# Side-chain changes in a minibinder against an SCP2 domain-containing protein

The target was an SCP2 domain-containing protein from Eubacteriales.

Target sequence: MTYRECLDYFNELSLHKNIDGLQDDTYFQFDVIGRDSGHFYIHLKDDTFEVSLGEYKQRNVQFIVTVSCLEKVINGVMDPIYAYATGKLNITGDVSLGRNFLSRIIKD

Starting binder sequence: SEEEEEEELDPELIAKEFRAFQPAIQEAFKRQGGKGGDDPAQQERLRAALRSVVREIEERLKRRRRKKD

A model of the two together, with the target as the first chain:
């Protein structure tokens, strides 16, 4: 998966996915690192979310991750807490909220 | 031959075991006070507690592999 494909995944997901049971009006920053890199953030509000390019400094959660690791997390192959504990995924801010958000965007 | 190292454990199997360890994971988050990443010392303590849970899961999976013949 490339960074562009990752971004396309979240954009497509935002068109039909509802996410309930999480803290409302929250921002999740994704700082994708490595050779294939970029940054975007997600605003979760009213059980839906929007994807925006760039950095939002007032985010509640920041993820720092390679596209390879993020792909594994999205596909349910790697548990986000395992990735965090082993240093493959760095999470700043509300780590519990970050883990819960990632668990909701896993492909079924 | 038996050259397995602990890094050979499948992250997907570890993920399945994480569900059984939810109380320990929640306890780790409670001990950190839910502050998140503003304090580097707090974040490191949380990461260390979660790594301890990961290590316990890995040991369980290794014991299960040896007992399963």
């Amino acid at each position: 998966m490339t960074y562009r494909e990752c971004l396309d995944y979240f954009n497509e997901l935002s068109l039909h996915k509802n996410i309930d049971g999480l803290q409302d009006d929250t921002y999740f920053q994704f700082d994708v690192i490595g050779r294939d890199s970029g940054h975007f953030y997600i605003h979760l509000k009213d059980d839906t979310f929007e994807v925006s390019l760039g950095e939002y400094k007032q985010r509640n959660v920041q993820f720092i991750v390679t596209v390879s690791c993020l792909e594994k997390v999205i596909n349910g192959v790697m548990d986000p807490i395992y990735a965090y504990a082993t240093g493959k995924l760095n999470i700043t801010g509300d780590v519990s909220l970050g883990r819960n958000f990632l668990s909701r965007i896993i492909k079924d | 031959s038996e050259e397995e190292e602990e890094e050979e454990l499948d992250p997907e199997l570890i993920a399945k075991e994480f569900r059984a360890f939810q109380p320990a994971i929640q306890e780790a988050f409670k001990r950190q006070g839910g502050k998140g990443g503003d304090d580097p010392a707090q974040q490191e303590r949380l990461r260390a507690a979660l790594r301890s849970v990961v290590r316990e899961i890995e040991e369980r999976l290794k014991r299960r592999r040896r007992k399963k013949d």

All structures and binding outcomes were computed from modelled interfaces, and none was measured.

## The surface around target Tyr84 and Val95

The first binder mutant, with leucine in place of Glu12, arginine in place of Gln43 and glycine in place of Arg47, was predicted to have lower affinity than the starting design. Binder Arg47 had rested against target Tyr84 and Ala85 and hydrogen-bonded to target Asn90. The mutant could not be placed reliably. Glycine removes that side chain and tends to destabilize helices, a plausible cause, although the changes were not separated.

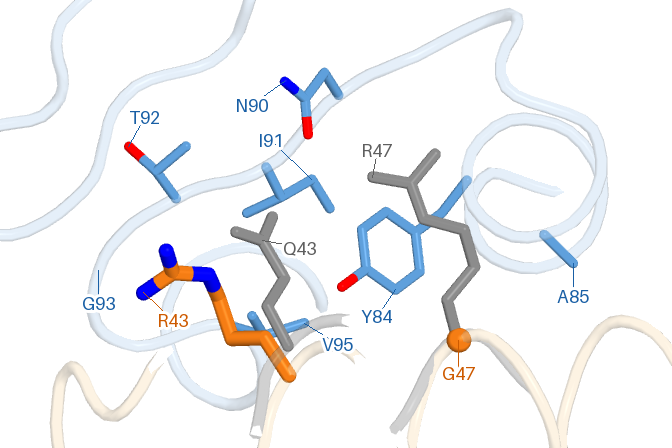
Arginine in place of binder Gln43 and glycine in place of Arg47, with old side chains gray, new ones orange and target residues, including Tyr84, Ala85 and Asn90, blue. Only one of the repeated predictions is pictured each time, with dashes for its possible hydrogen bonds; the text follows the consensus of the predictions, so the two can differ.

With leucine in place of Glu12, methionine in place of Ile14 and phenylalanine in place of Gln43, the binder's computed association was disfavored relative to the starting design. Binder Ile14 had lain against target Tyr82, whereas Glu12 and Gln43 had only grazed the target. No dependable binding mode emerged to show which change mattered.

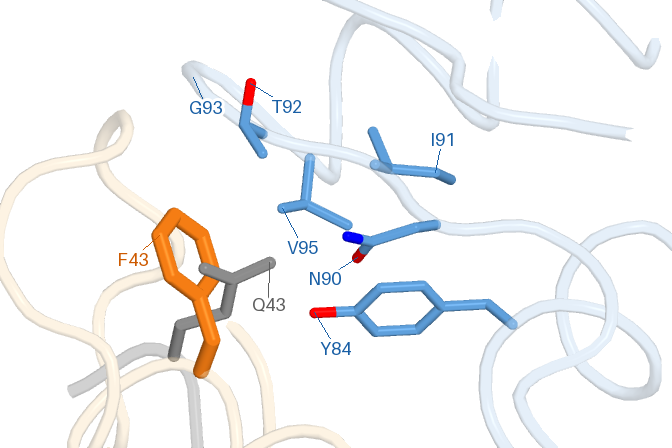
Phenylalanine in place of binder Gln43, with target Tyr84, Ile91 and Thr92.

Methionine in place of binder Gln22, glutamine in place of Phe29 and tyrosine in place of Lys35 were together expected to weaken binding. Gln22 had hydrogen-bonded to target Arg99, Phe29 had covered target Ile81, Val95 and Ser96, and Lys35 had made no lasting contact. The mutant's position was uncertain, perhaps because a polar amide substitutes poorly for an aromatic ring on a largely nonpolar patch.

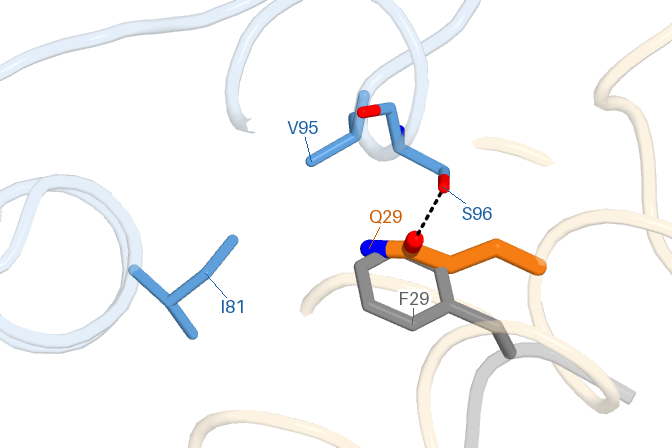
Glutamine in place of binder Phe29, with target Ile81, Val95 and Ser96.

Glutamine in place of binder Leu46 was, on its own, modelled as an affinity-reducing change. The leucine had sat against target Tyr84 and Val95, and without it the complex was poorly defined. A polar group probably paid a cost for shedding water there. The starting design remained the best so far.

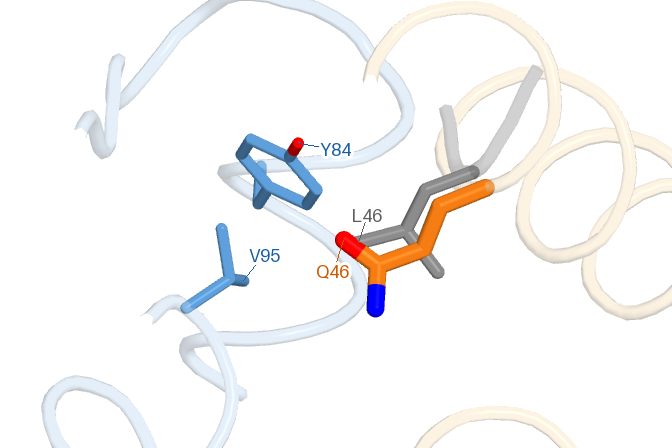
Glutamine in place of binder Leu46, with target Tyr84 and Val95.

## The target helix bearing Ile81 and Tyr82

For the binder carrying arginine in place of Glu8, valine in place of Phe18 and asparagine in place of Asp38, predicted association was favored over the starting design. Phe18 had contacted target Asp79, Ile81 and Tyr82, while the smaller valine reached only Asp79. Binder Asn38, in a loop, gained a hydrogen bond to the backbone of target Gly93, and position 8 had no steady contact before or after. The new bond or relief of crowding may have helped, and all three changes were carried forward.

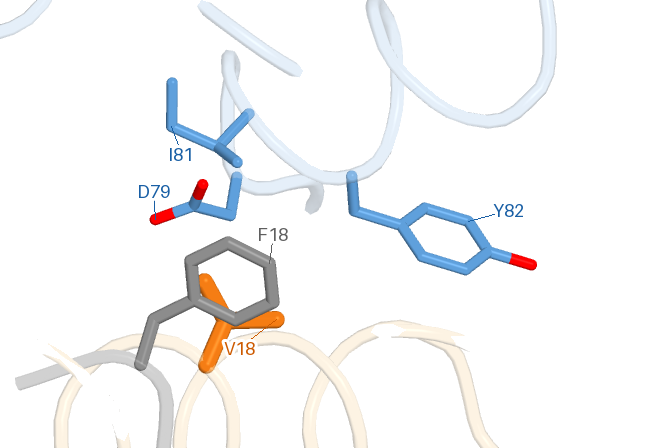
Valine in place of binder Phe18, with target Asp79, Ile81 and Tyr82.

Alanine in place of binder Pro11 and methionine in place of Ile14 were expected to leave binding about as it was. Ala11 settled against target Val77, which the proline had only brushed, and Met14 kept the contact with target Tyr82. Position 14 thus seemed to accept another nonpolar side chain, but neither change was retained.

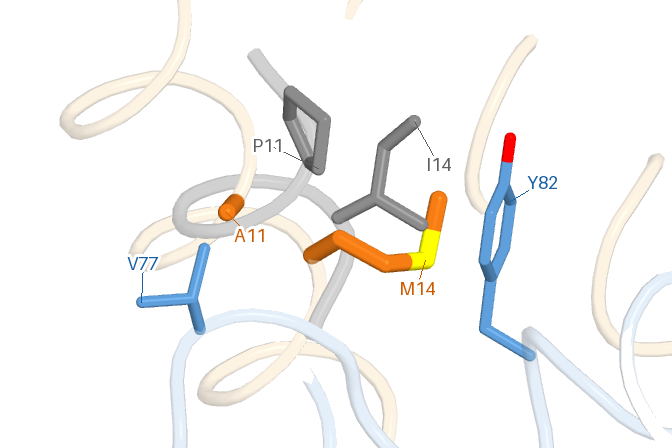
Alanine in place of binder Pro11 and methionine in place of Ile14, with target Val77 and Tyr82.

A mutant with threonine in place of Glu12, tyrosine in place of Gln26 and phenylalanine in place of Leu50 showed a large drop in predicted affinity. Binder Glu12 and Gln26 had been peripheral, whereas Leu50 had fitted against target Ile81 and Tyr84. No reliable complex was obtained. A rigid ring may have overfilled the leucine's space, though the other changes could have contributed.

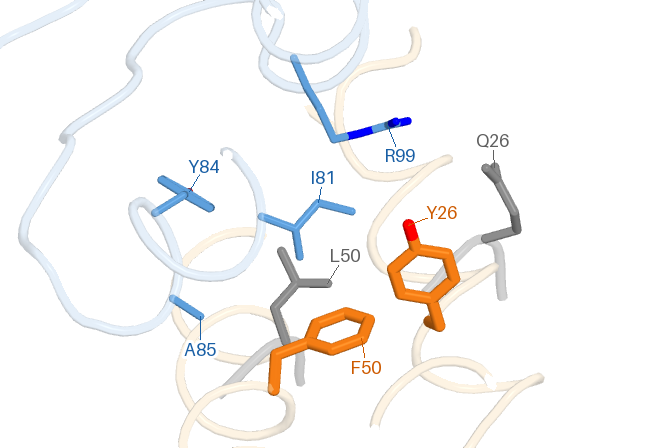
Phenylalanine in place of binder Leu50 and tyrosine in place of Gln26, with target Ile81, Tyr84 and Arg99.

With leucine in place of Ile14, valine in place of Ile25 and alanine in place of Leu50, the binder's modelled association was strongly disfavored relative to the best design so far. Ile14 had met target Tyr82, and Ile25 and Leu50 had both met target Ile81. The mutant had no well-defined placement, and shortening both neighbors of target Ile81 may have left that residue poorly covered.

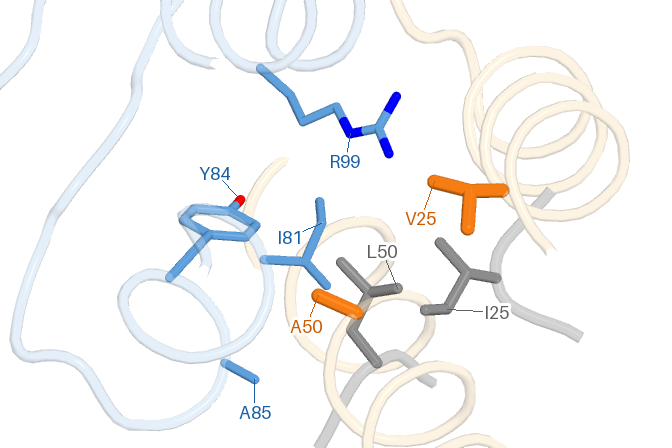
Alanine in place of binder Leu50 and valine in place of Ile25, with target Ile81 and Tyr84.

Aspartate in place of binder Ile14, tryptophan in place of Gln26 and methionine in place of Arg51 were expected to weaken binding greatly. Gln26 had lightly touched target Arg99, as Arg51 had target Ala85 and Thr86. The new contacts could not be assigned, but a carboxylate would be a poor replacement for the isoleucine lying against target Tyr82.

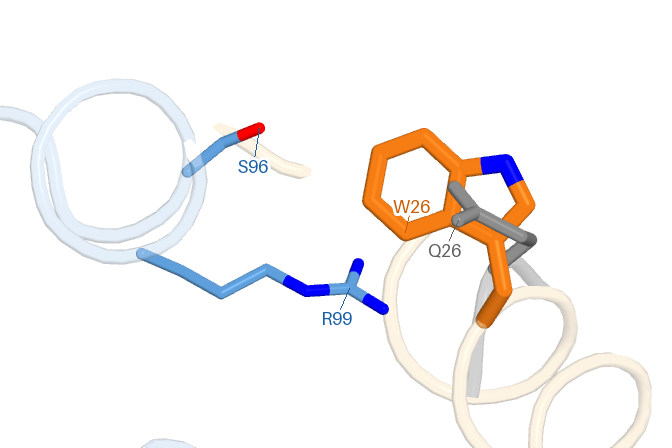
Tryptophan in place of binder Gln26, overlaid on the earlier design's pose, with target Ser96 and Arg99.

Alanine in place of binder Val54 was computed to be roughly affinity-neutral. The valine had contacted target Tyr82 and Ala85, and the alanine kept only Tyr82, suggesting that this contact with Ala85 added little. Valine was retained.

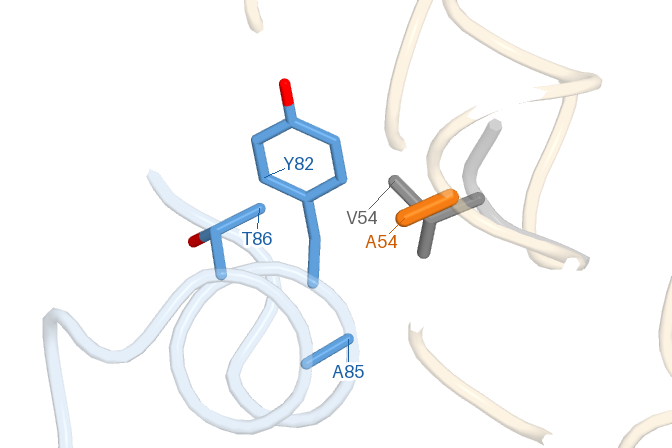
Alanine in place of binder Val54, with target Tyr82, Ala85 and Thr86.

## The target loops and the helix bearing Arg99

For the binder carrying lysine in place of Gly37 and phenylalanine in place of Leu46, predicted association was much less favorable than for the best design so far. Gly37 had skimmed target Gly93 and Leu46 had leaned on target Val95, but the mutant found no convincing arrangement. The ring may have been too bulky, or the binder loop may have needed glycine's flexibility.

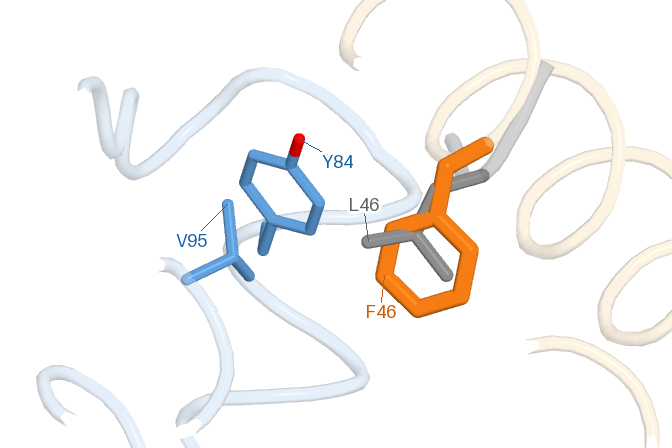
Phenylalanine in place of binder Leu46, with target Tyr84 and Val95.

Leucine in place of binder Ala15, phenylalanine in place of Gln32 and glutamate in place of Gly33 were expected to improve binding. Leu15 pressed against target loop residues Val77 and Asp79, which alanine had scarcely reached. Binder Glu33 gained contact with target Ser96 and a hydrogen bond to its backbone, but lay near the like charge of target Asp94. Binder position 32 still made no steady contact. The added contacts apparently outweighed any repulsion, and all three changes were kept.

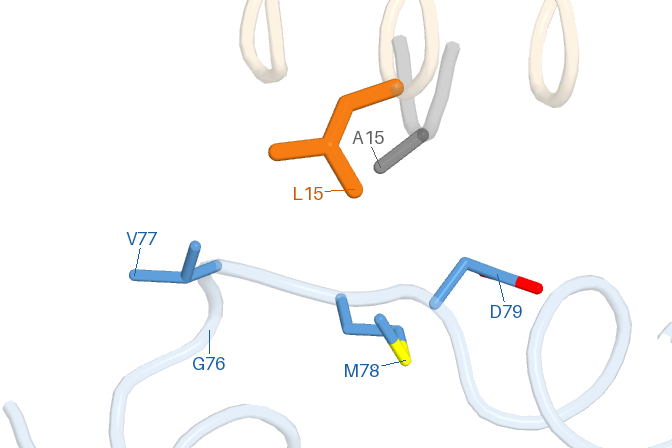
Leucine in place of binder Ala15, with target Val77, Met78 and Asp79.

The mutant with lysine in place of Gln43 and isoleucine in place of Arg51 had sharply reduced predicted affinity. In the best design so far, these binder residues had hydrogen-bonded to the target backbone at Gly93 and Ala85, respectively. The mutant's binding mode was unresolved. An isoleucine side chain cannot form such a bond, and lysine may not have reproduced the glutamine's geometry.

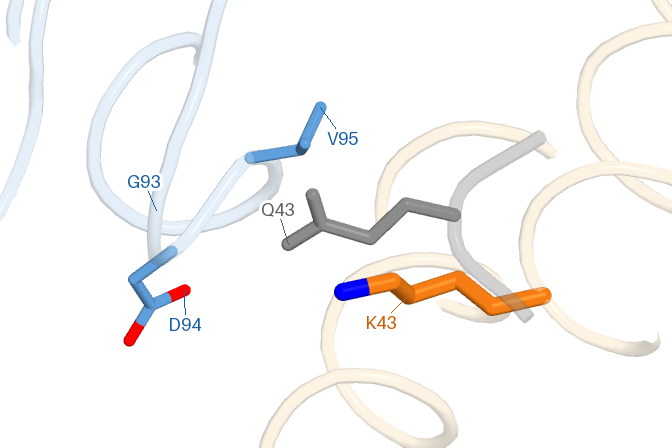
Lysine in place of binder Gln43, overlaid on the earlier design's pose, with target Gly93, Asp94 and Val95.

With glutamate in place of Gln26 and histidine in place of Phe29, the binder's computed association was strongly disfavored relative to the best design so far. Gln26 had lacked a stable partner, while Phe29 had spanned target Ile81, Val95, Ser96 and Arg99. No trustworthy complex resulted. As with the earlier glutamine, greater polarity at binder position 29 was the likelier cause.

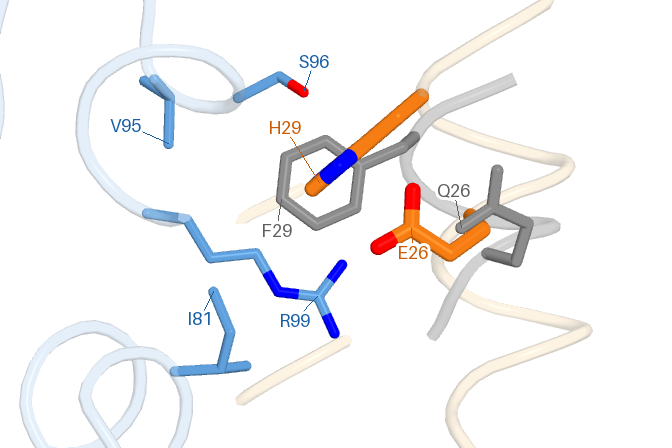
Histidine in place of binder Phe29 and glutamate in place of Gln26, overlaid on the earlier design's pose, with target Ile81, Val95, Ser96 and Arg99.

Aspartate in place of binder Gln26 was expected to improve binding. Where the glutamine had made no lasting contact, Asp26 formed a salt bridge with target Arg99. Elsewhere, binder Val18 gained contact with target Tyr82, and binder Glu33 lost its bond to the backbone of target Ser96. This lone change probably acted through charge pairing and was carried forward. Any similar benefit from glutamate in the previous mutant could have been masked by the histidine.

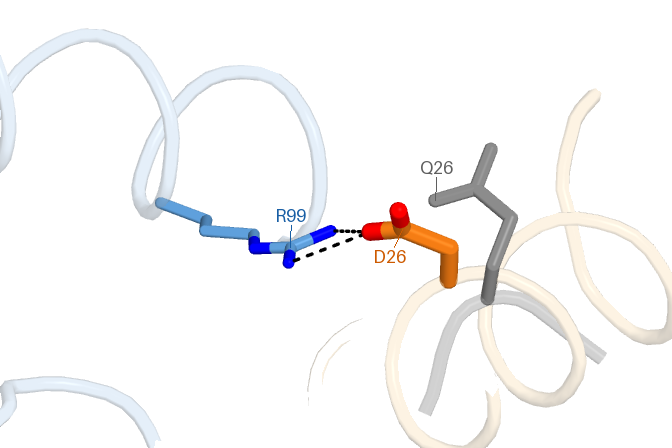
Aspartate in place of binder Gln26, with target Arg99.

## The binder's third helix and the target tyrosines

Valine in place of binder Gln43 and lysine in place of Arg47 were together modelled as affinity-enhancing. Gln43 had bonded to the backbone of target Gly93 and contacted target Val95, whereas valine only grazed target Tyr84. Lys47 stayed against that tyrosine but lacked the arginine's hydrogen bonds to its backbone and to target Asn90. Binder Phe32 gained contact with target Val95, while binder Gln22, Ile25 and Leu46 lost interactions with target Arg99, Ile81 and Val95, respectively. These shifts, mostly losses, did not explain the gain. Both changes were kept.

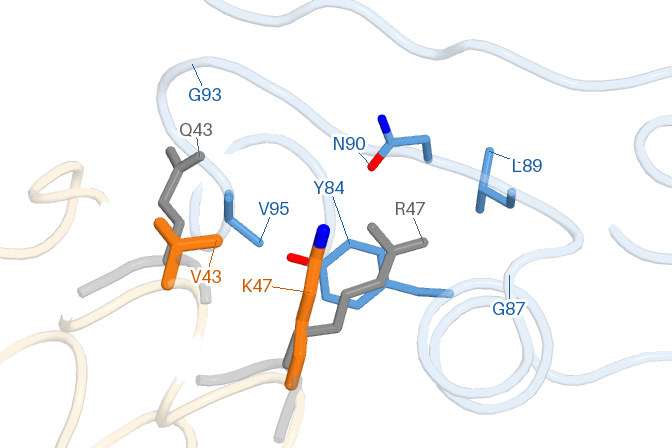
Lysine in place of binder Arg47 and valine in place of Gln43, with target Tyr84, Asn90, Gly93 and Val95.

For the binder carrying tyrosine in place of Phe29, methionine in place of Leu46 and glutamate in place of Lys47, predicted association fell far below that of the best design so far. Phe29 had covered target Ile81, Ser96 and Arg99, Lys47 had lain along target Tyr84, and Leu46 had made only marginal contact. The mutant could not be positioned with confidence. Burial of a hydroxyl at position 29 and charge reversal at 47 were both possible causes.

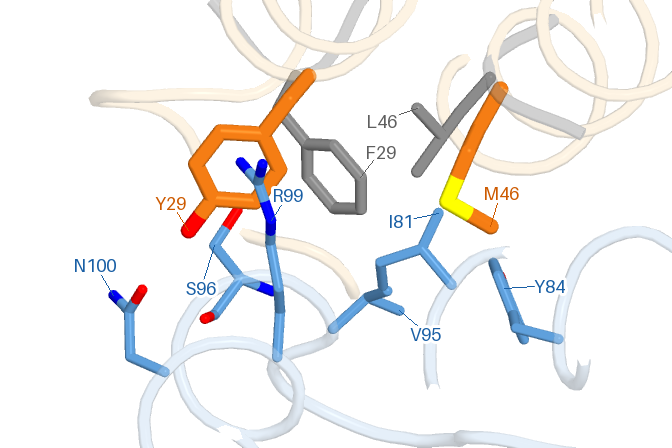
Tyrosine in place of binder Phe29 and methionine in place of Leu46, overlaid on the earlier design's pose, with target Ile81, Tyr84, Val95 and Arg99.

Aspartate in place of binder Glu58 was expected to weaken binding. Both side chains hydrogen-bonded to target Tyr82, and binder Pro11 even gained contact with target Val77, so the contacts did not account for the loss. The shorter side chain may have strained the bond, and glutamate was retained.

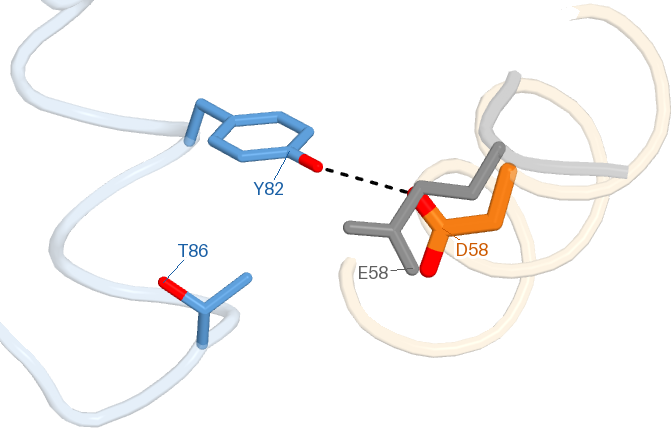
Aspartate in place of binder Glu58, with target Tyr82 and Thr86.

## The interface as a whole

The best design overall carried Arg8, Leu15, Val18, Asp26, Phe32, Glu33, Asn38, Val43 and Lys47. It was predicted to bind far better than the starting design, with a confidently modelled interface.

Final binder sequence: SEEEEEERLDPELILKEVRAFQPAIDEAFKRFEGKGGNDPAQVERLKAALRSVVREIEERLKRRRRKKD

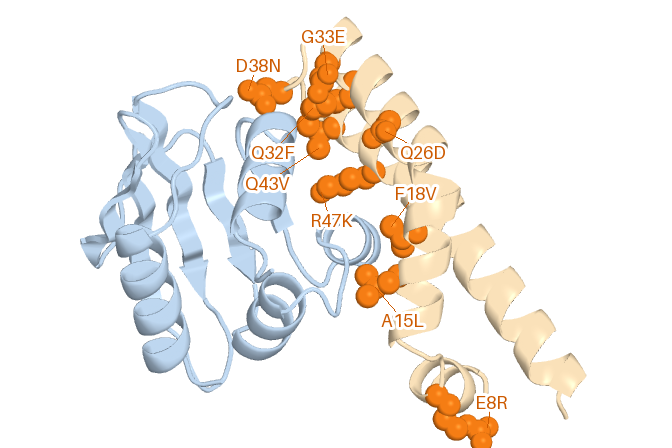
The final complex, with the target pale blue, the binder pale orange and side chains that differ from the start as orange spheres.

The predictions favored nonpolar side chains fitted closely to the target helix bearing Ile81, Tyr82 and Tyr84. Binder Phe29 and Leu50 covered target Ile81, binder Leu50 and Lys47 met target Tyr84, and binder Ile14, Val18 and Val54 gathered around target Tyr82. Methionine was tolerated at binder position 14 and alanine at 54, while 47 accommodated lysine or arginine. Binder Leu15 and Phe32 extended the nonpolar contact to target Val77 and Val95, respectively.

Around this core, the predictions favored acidic binder residues: aspartate at 26 to pair with target Arg99, glutamate rather than aspartate at 58 for target Tyr82, and, less certainly, glutamate at 33 for target Ser96. They disfavored glutamine at binder position 46. On the weaker evidence of combined changes, they also argued against more polar side chains at 29, a charge at 14, a ring at 46, a much larger or smaller residue at 50, glycine or glutamate at 47, and nonpolar replacements for Arg51.